Q: What chemical problem does this site pose?

A: The target, a bacterial stress responsive A/B barrel domain protein, offers a largely helical surface where prolines and other nonpolar residues lie among charged side chains. A binder has to cover the nonpolar parts without burying a charge unpaired. Every structure and every effect on binding discussed here is computed, not measured.

Q: The target sequence is: MMKHIVMFKRLAHVEHHAGREAELVAWMRRLDCEIPFIREWRVSANELDRPICWDYVLESSFDDRDAVERYLPHPKHVELIQALKTYFEWVACDYTVAN

The starting binder, a 71-residue minibinder, is: NSSDEEREREYFREQLATLERMLRNAEGLSPEERAVLARYIQRFMAALAAGDFDELERIGKEIYKDLAGDQ

Folding the sequences together gives this model.
């Protein structure tokens, strides 16, 4: 099983709007409905106000590396990225866990 | 078999519809990126008509590399 973990941070130079943020987060949360080979998919907001903390975390799972590599170029994912990049920056980590 | 092929074609038709919507409406695309996407859509349509599923997957990866970059 391959885990795909992404942390999101609001861009510092972009004006923040609660309505826009909620729309983007809701869109992120629906992506597993549109890409059927995603196994686990959860987006959570950061709850502790600490300078090192990022604003949201995506926790996701795929069957293997090939599934992640098929997910990344999926048009539904690429479409979401075009919107997300106007509001967030992010970092990712992909790693294998035992089944 | 023709049933599996038809399911595969429908999967990629849904992807094509998404690419076309992205071309019309995507907030994060520059004019240059939109021109690139339009050319990829033409290749995608041709590959879909030919039933060339390997080419369809290659085009998807190229779109990702060019539009999503290091994401």
């Amino acid at each position: 099983m391959m885990k795909h973990i992404v942390m999101f941070k609001r861009l510092a130079h972009v004006e923040h709007h609660a309505g826009r943020e909620a729309e983007l987060v809701a869109w992120m949360r629906r992506l597993d409905c549109e890409i059927p080979f995603i196994r686990e998919w959860r987006v959570s907001a950061n709850e502790l106000d600490r300078p090192i903390c990022w604003d949201y975390v995506l926790e996701s799972s795929f069957d293997d590396r090939d599934a992640v590599e098929r997910y990344l170029p999926h048009p539904k994912h690429v479409e979401l990225i075009q919107a997300l990049k106007t509001y967030f920056e992010w970092v990712a980590c992909d790693y294998t866990v035992a089944n | 078999n023709s049933s599996d092929e038809e399911r595969e074609r429908e999967y990629f038709r849904e992807q094509l519809a998404t690419l076309e919507r992205m071309l019309r409406n995507a907030e994060g695309l520059s004019p240059e990126e939109r021109a690139v996407l339009a050319r990829y859509i033409q290749r995608f349509m041709a590959a879909l008509a030919a039933g060339d599923f390997d080419e369809l997957e290659r085009i998807g990866k190229e779109i990702y590399k060019d539009l999503a970059g290091d994401q």

With that binder as the reference, what does R13→Q do in its first helix?

A: Predicted binding is unchanged. The starting design has no reliably modelled position on the target, and the neutral glutamine makes no lasting contact.

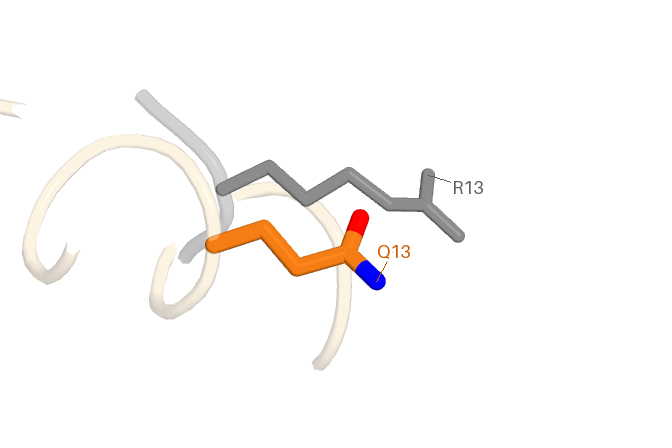
R13→Q, with no target residue near enough to draw; close-ups show the old side chain in gray, the new one in orange and target residues in blue. Only one of the repeated predictions is pictured each time, with dashes for its possible hydrogen bonds; the text counts only contacts that most of the models share.

Q: What about G28→S, in the loop after that helix?

A: It leaves predicted binding about the same. Serine adds a hydroxyl and hydrogen bonds to the backbone of target Q82, but that is apparently not enough here.

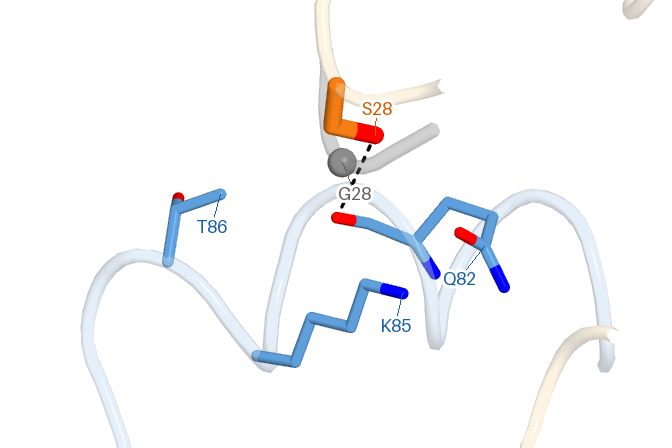
G28→S with target Q82, K85 and T86.

Q: The next round pairs E27→I in that loop with Y64→F in the third helix. What happens?

A: Predicted binding holds level. Both changes remove polar groups, but the binder's placement remains uncertain, so there are no contacts to interpret.

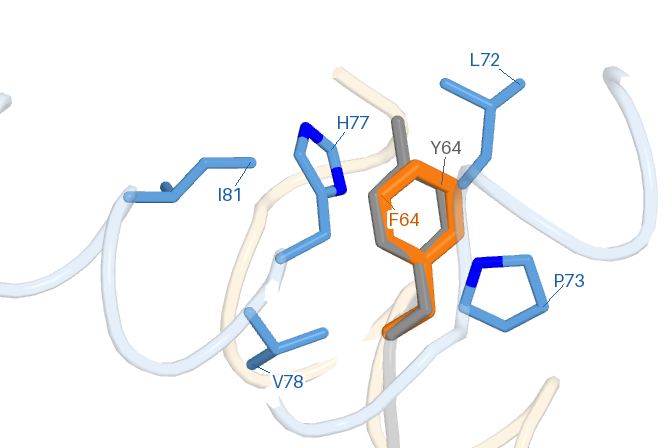
Y64→F with target L72, P73, H77, V78 and I81.

Q: And L19→F in the first helix together with Y64→W?

A: The pair weakens predicted binding. Both side chains grow, but with no dependable model of the complex, contacts offer no explanation and neither change can be singled out.

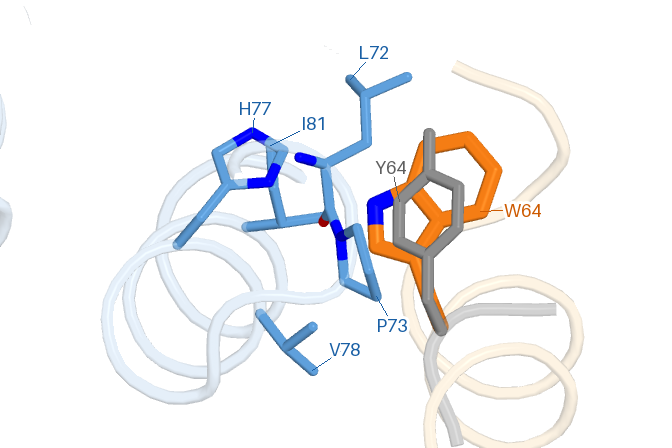
Y64→W with target L72, P73, H77, V78 and I81.

Q: What comes of Q15→N, in the first helix?

A: Predicted binding is much stronger, and this becomes the reference. The binder now has a defined position, with N15 resting against target P75. Asparagine keeps the amide but is one carbon shorter, which plausibly lets the helix sit close to the proline ring.

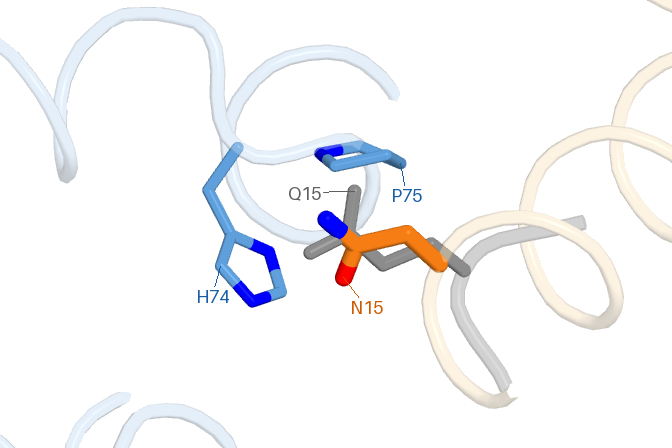
Q15→N with target H74 and P75.

Q: How does L67→F, in the third helix, compare?

A: There is no real difference in predicted binding. The backbone hydrogen bond to target Q82 stays and another forms to target K85, while binder K61 loses contact with target P73. Backbone bonds need no particular side chain, so the ring may add little.

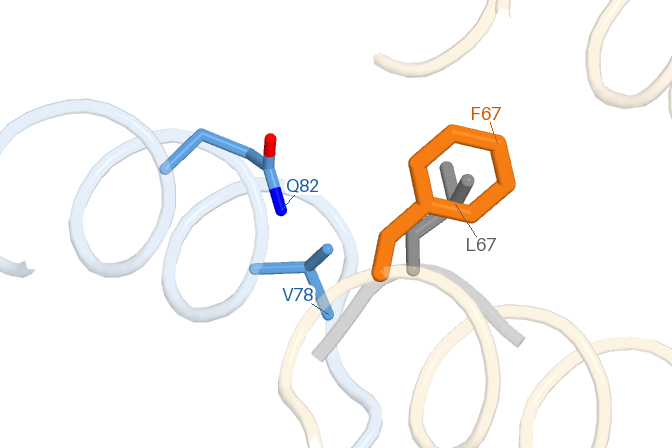
L67→F with target V78 and Q82.

Q: What if N1→S, at the amino terminus, comes with G28→S?

A: Together they strengthen predicted binding, and both enter the reference. Position 1 has no steady contact before or after. S28 brushes target Q82, which the glycine did not, and binder K61 leaves target P73. These small shifts do not explain the gain, and neither change is tested alone on this reference.

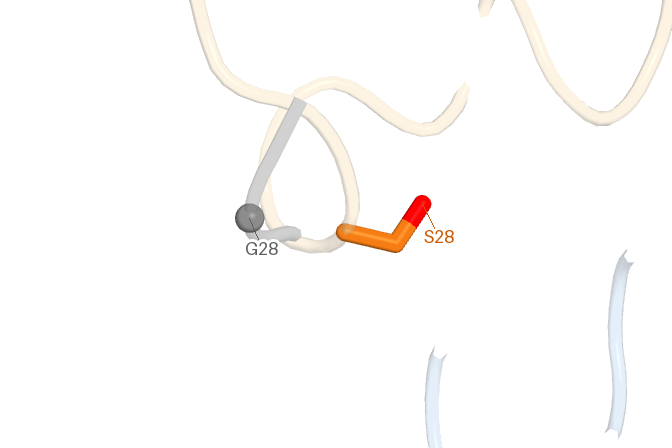
G28→S, with no target residue close enough to be drawn.

Q: What does L67→E do?

A: Predicted binding gets weaker. Leucine offered a backbone hydrogen bond to target Q82. Glutamate keeps it, adds hydrogen bonds to target Q82 and K85, and lies against target V78 and Q82, but binder E33 loses its salt bridge to target K85. That loss, or the cost of a charge beside valine, may outweigh the extra contacts.

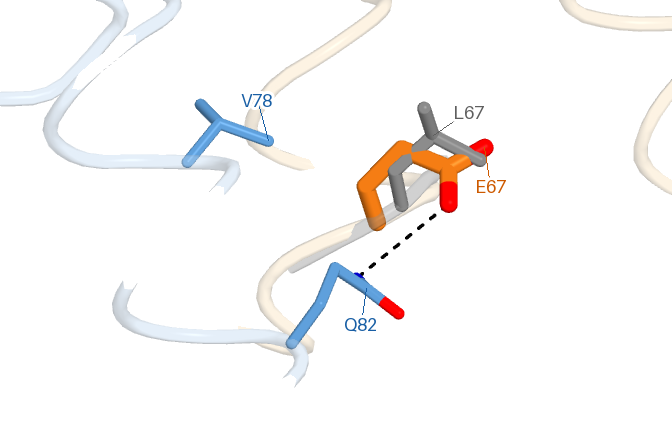
L67→E with target V78 and Q82.

Q: Back in the first helix, how does F12→L fare?

A: It makes predicted binding far weaker. F12 only grazes target R70, yet with leucine the binder no longer has a reliable placement. The ring may support the binder's own structure, though the contacts cannot show that.

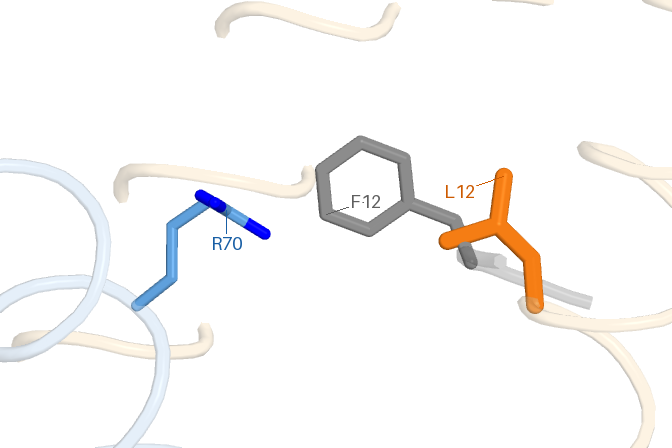
F12→L with target R70.

Q: And F12→W?

A: Predicted binding is weaker than the reference's. Tryptophan makes no steady target contact. Binder K61 regains target P73, but target R70 loses its salt bridges with binder E8 and E57 and its packing with binder Y11. The larger ring probably disturbs the arrangement of these residues.

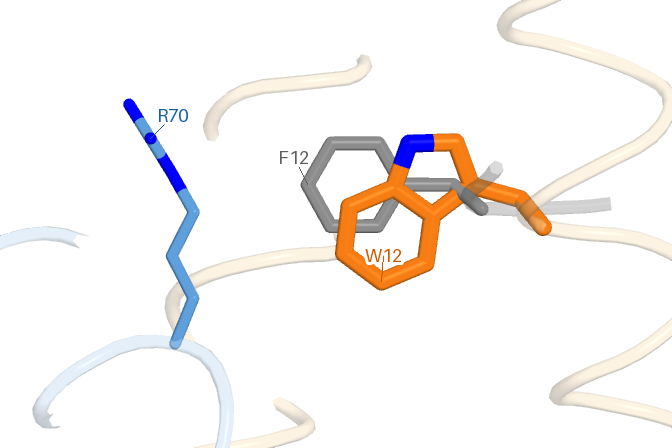
F12→W with target R70.

Q: What is the effect of Y64→S?

A: The prediction is for weaker binding. Tyrosine lies across target L72, P73 and V78, whereas serine reaches only the proline. Binder K61 also touches that proline again, but the rest of the nonpolar patch is likely left poorly covered.

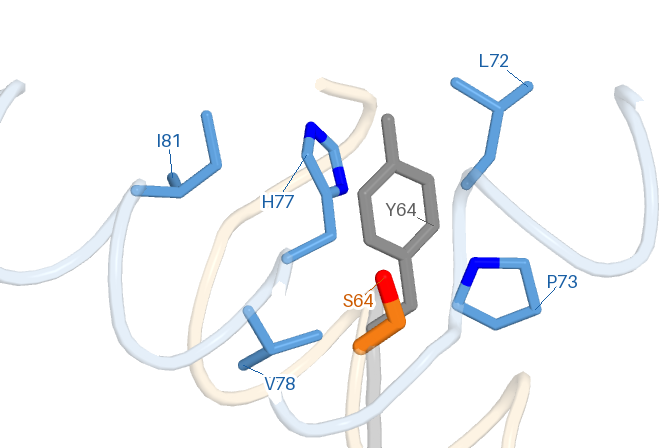
Y64→S with target L72, P73, H77, V78 and I81.

Q: What about F12→E?

A: Predicted binding is much weaker. Despite its opposite charge, glutamate does not pair with target R70, and binder E8, Y11 and E57 all lose that arginine. Binder Y11 gains a hydrogen bond to target H74 and binder T18 meets target E79, without making up the loss. All three replacements suggest that phenylalanine's particular size and shape matter here.

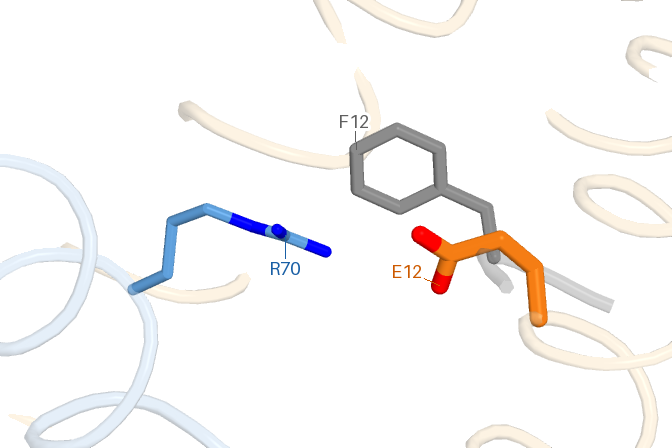
F12→E with target R70.

Q: How does M22→H, further along the first helix, turn out?

A: Predicted binding is essentially the same. Histidine packs against target E79 as methionine did, so either seems adequate. A close approach of like charges, binder R21 and target K76, also disappears without evident benefit.

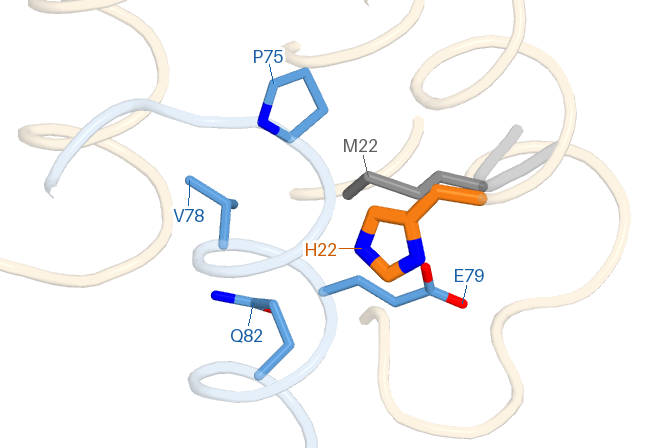
M22→H with target P75, V78, E79 and Q82.

Q: What happens with N15→R?

A: Far weaker binding is predicted. The contact with target P75 goes, along with any dependable placement. Arginine, like the original glutamine, is longer than asparagine, which supports the idea that room here is tight.

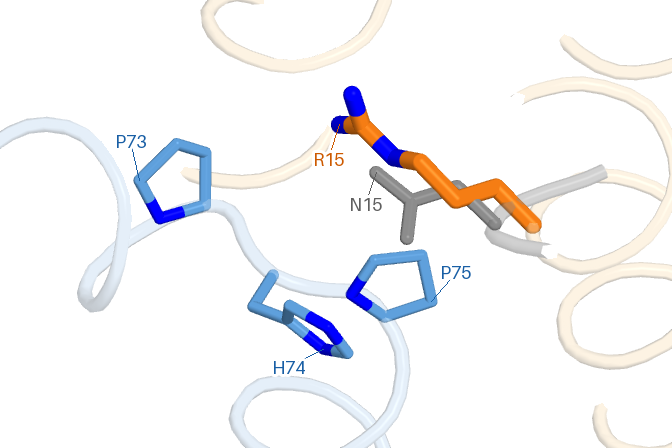
N15→R with target P73, H74 and P75.

Q: And Y64→F on its own?

A: Predicted binding stays where it was. Phenylalanine covers target L72, P73 and V78 just as tyrosine does. Set beside the serine result, this suggests that the ring does the work and the hydroxyl is dispensable.

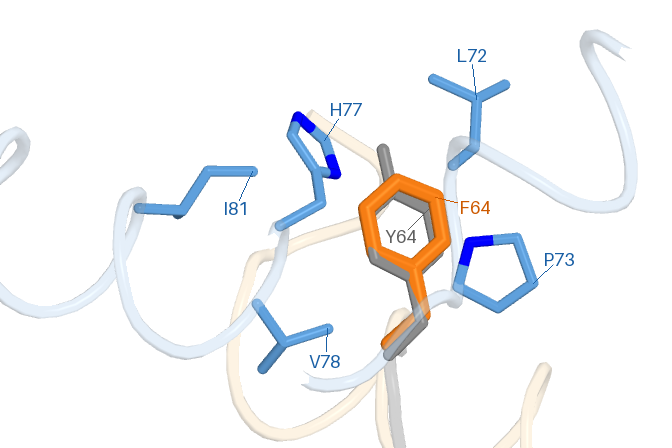
Y64→F with target L72, P73, H77, V78 and I81.

Q: What does R21→A do in the first helix?

A: It has no clear effect on predicted binding. Alanine removes the positive charge near target K76 and makes no lasting contact itself. The repulsion was probably mild, as exposed, flexible side chains can move apart.

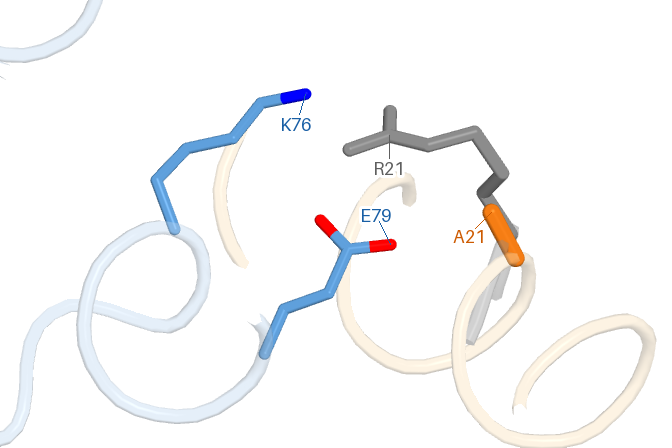
R21→A with target K76 and E79.

Q: What about G60→N, in the third helix?

A: Predicted binding becomes much stronger, making this the new reference. Glycine only skimmed target P73, while asparagine packs against target P75. Binder T18 now meets target E79, and binder K61 returns to target P73. The added side chain seems to fill a gap, and replacing glycine may also steady the helix.

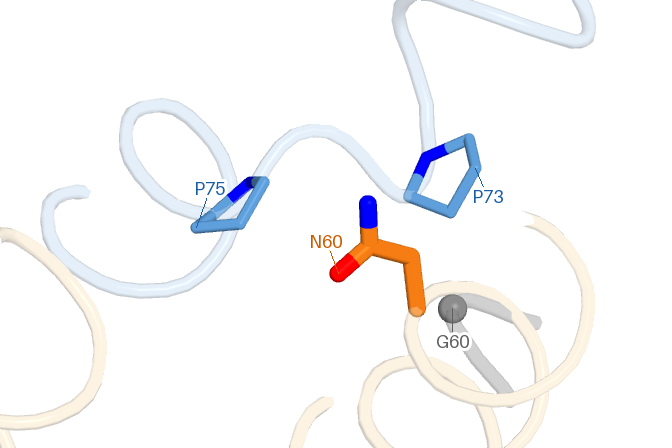
G60→N with target P73 and P75.

Q: And E14→D, in the first helix?

A: Predicted binding is stronger, and the change is kept. Glutamate had no steady partner, but aspartate forms a salt bridge with target K76. The charge is the same, so the shorter side chain presumably positions it better.

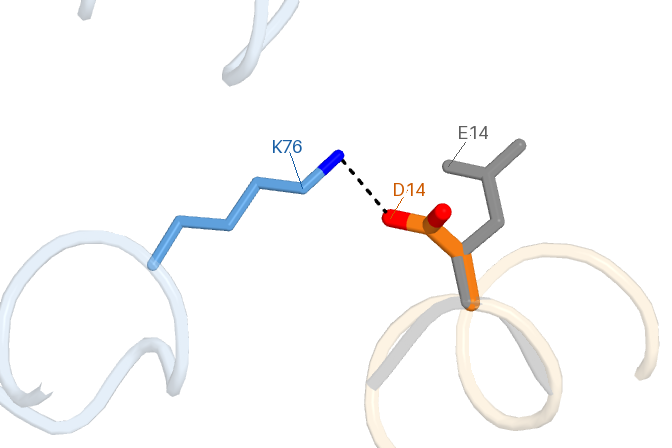
E14→D with target K76.

Q: Which design is best overall?

A: The one carrying N1→S, E14→D, Q15→N, G28→S and G60→N. Its interface is confidently modelled, and its predicted binding is far stronger than the starting design's.

Its sequence is: SSSDEEREREYFRDNLATLERMLRNAESLSPEERAVLARYIQRFMAALAAGDFDELERINKEIYKDLAGDQ

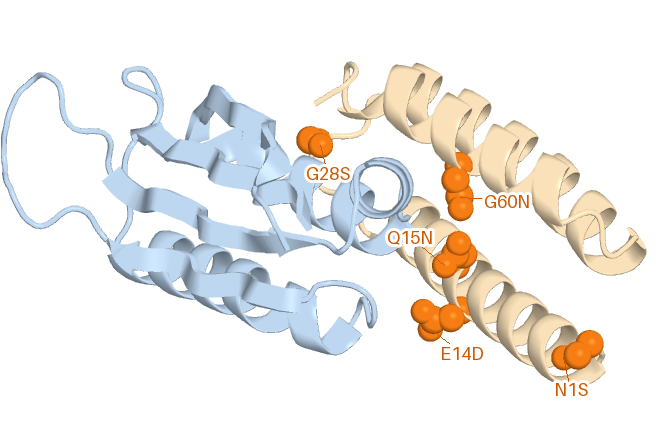
The final complex, with the target pale blue, the binder pale orange and the side chains that differ from the start as orange spheres.

Q: So what does this target want from a binder?

A: The predictions favor close packing around target P75, with compact asparagines at binder positions 15 and 60, joined by binder T18 and L19. They also favor a tyrosine or phenylalanine ring at position 64, over target L72, P73 and V78.

Charge pairs surround this center. Binder D14 meets target K76, and binder E8 and E57 meet target R70, which binder Y11 also packs against. Phenylalanine is preferred at position 12, perhaps because it supports that cluster.

At the edges, binder R21 pairs with target E79 and binder E27 with target R20, although R21 was dispensable on an earlier reference. Binder S28 and the backbone of L67 hydrogen bond to target Q82, while binder A68 and Q71 rest on target I81 and W90, respectively.

The predictions argue against long side chains at binder position 15, leucine, tryptophan or glutamate at 12, glycine at 60, serine at 64 and glutamate at 67.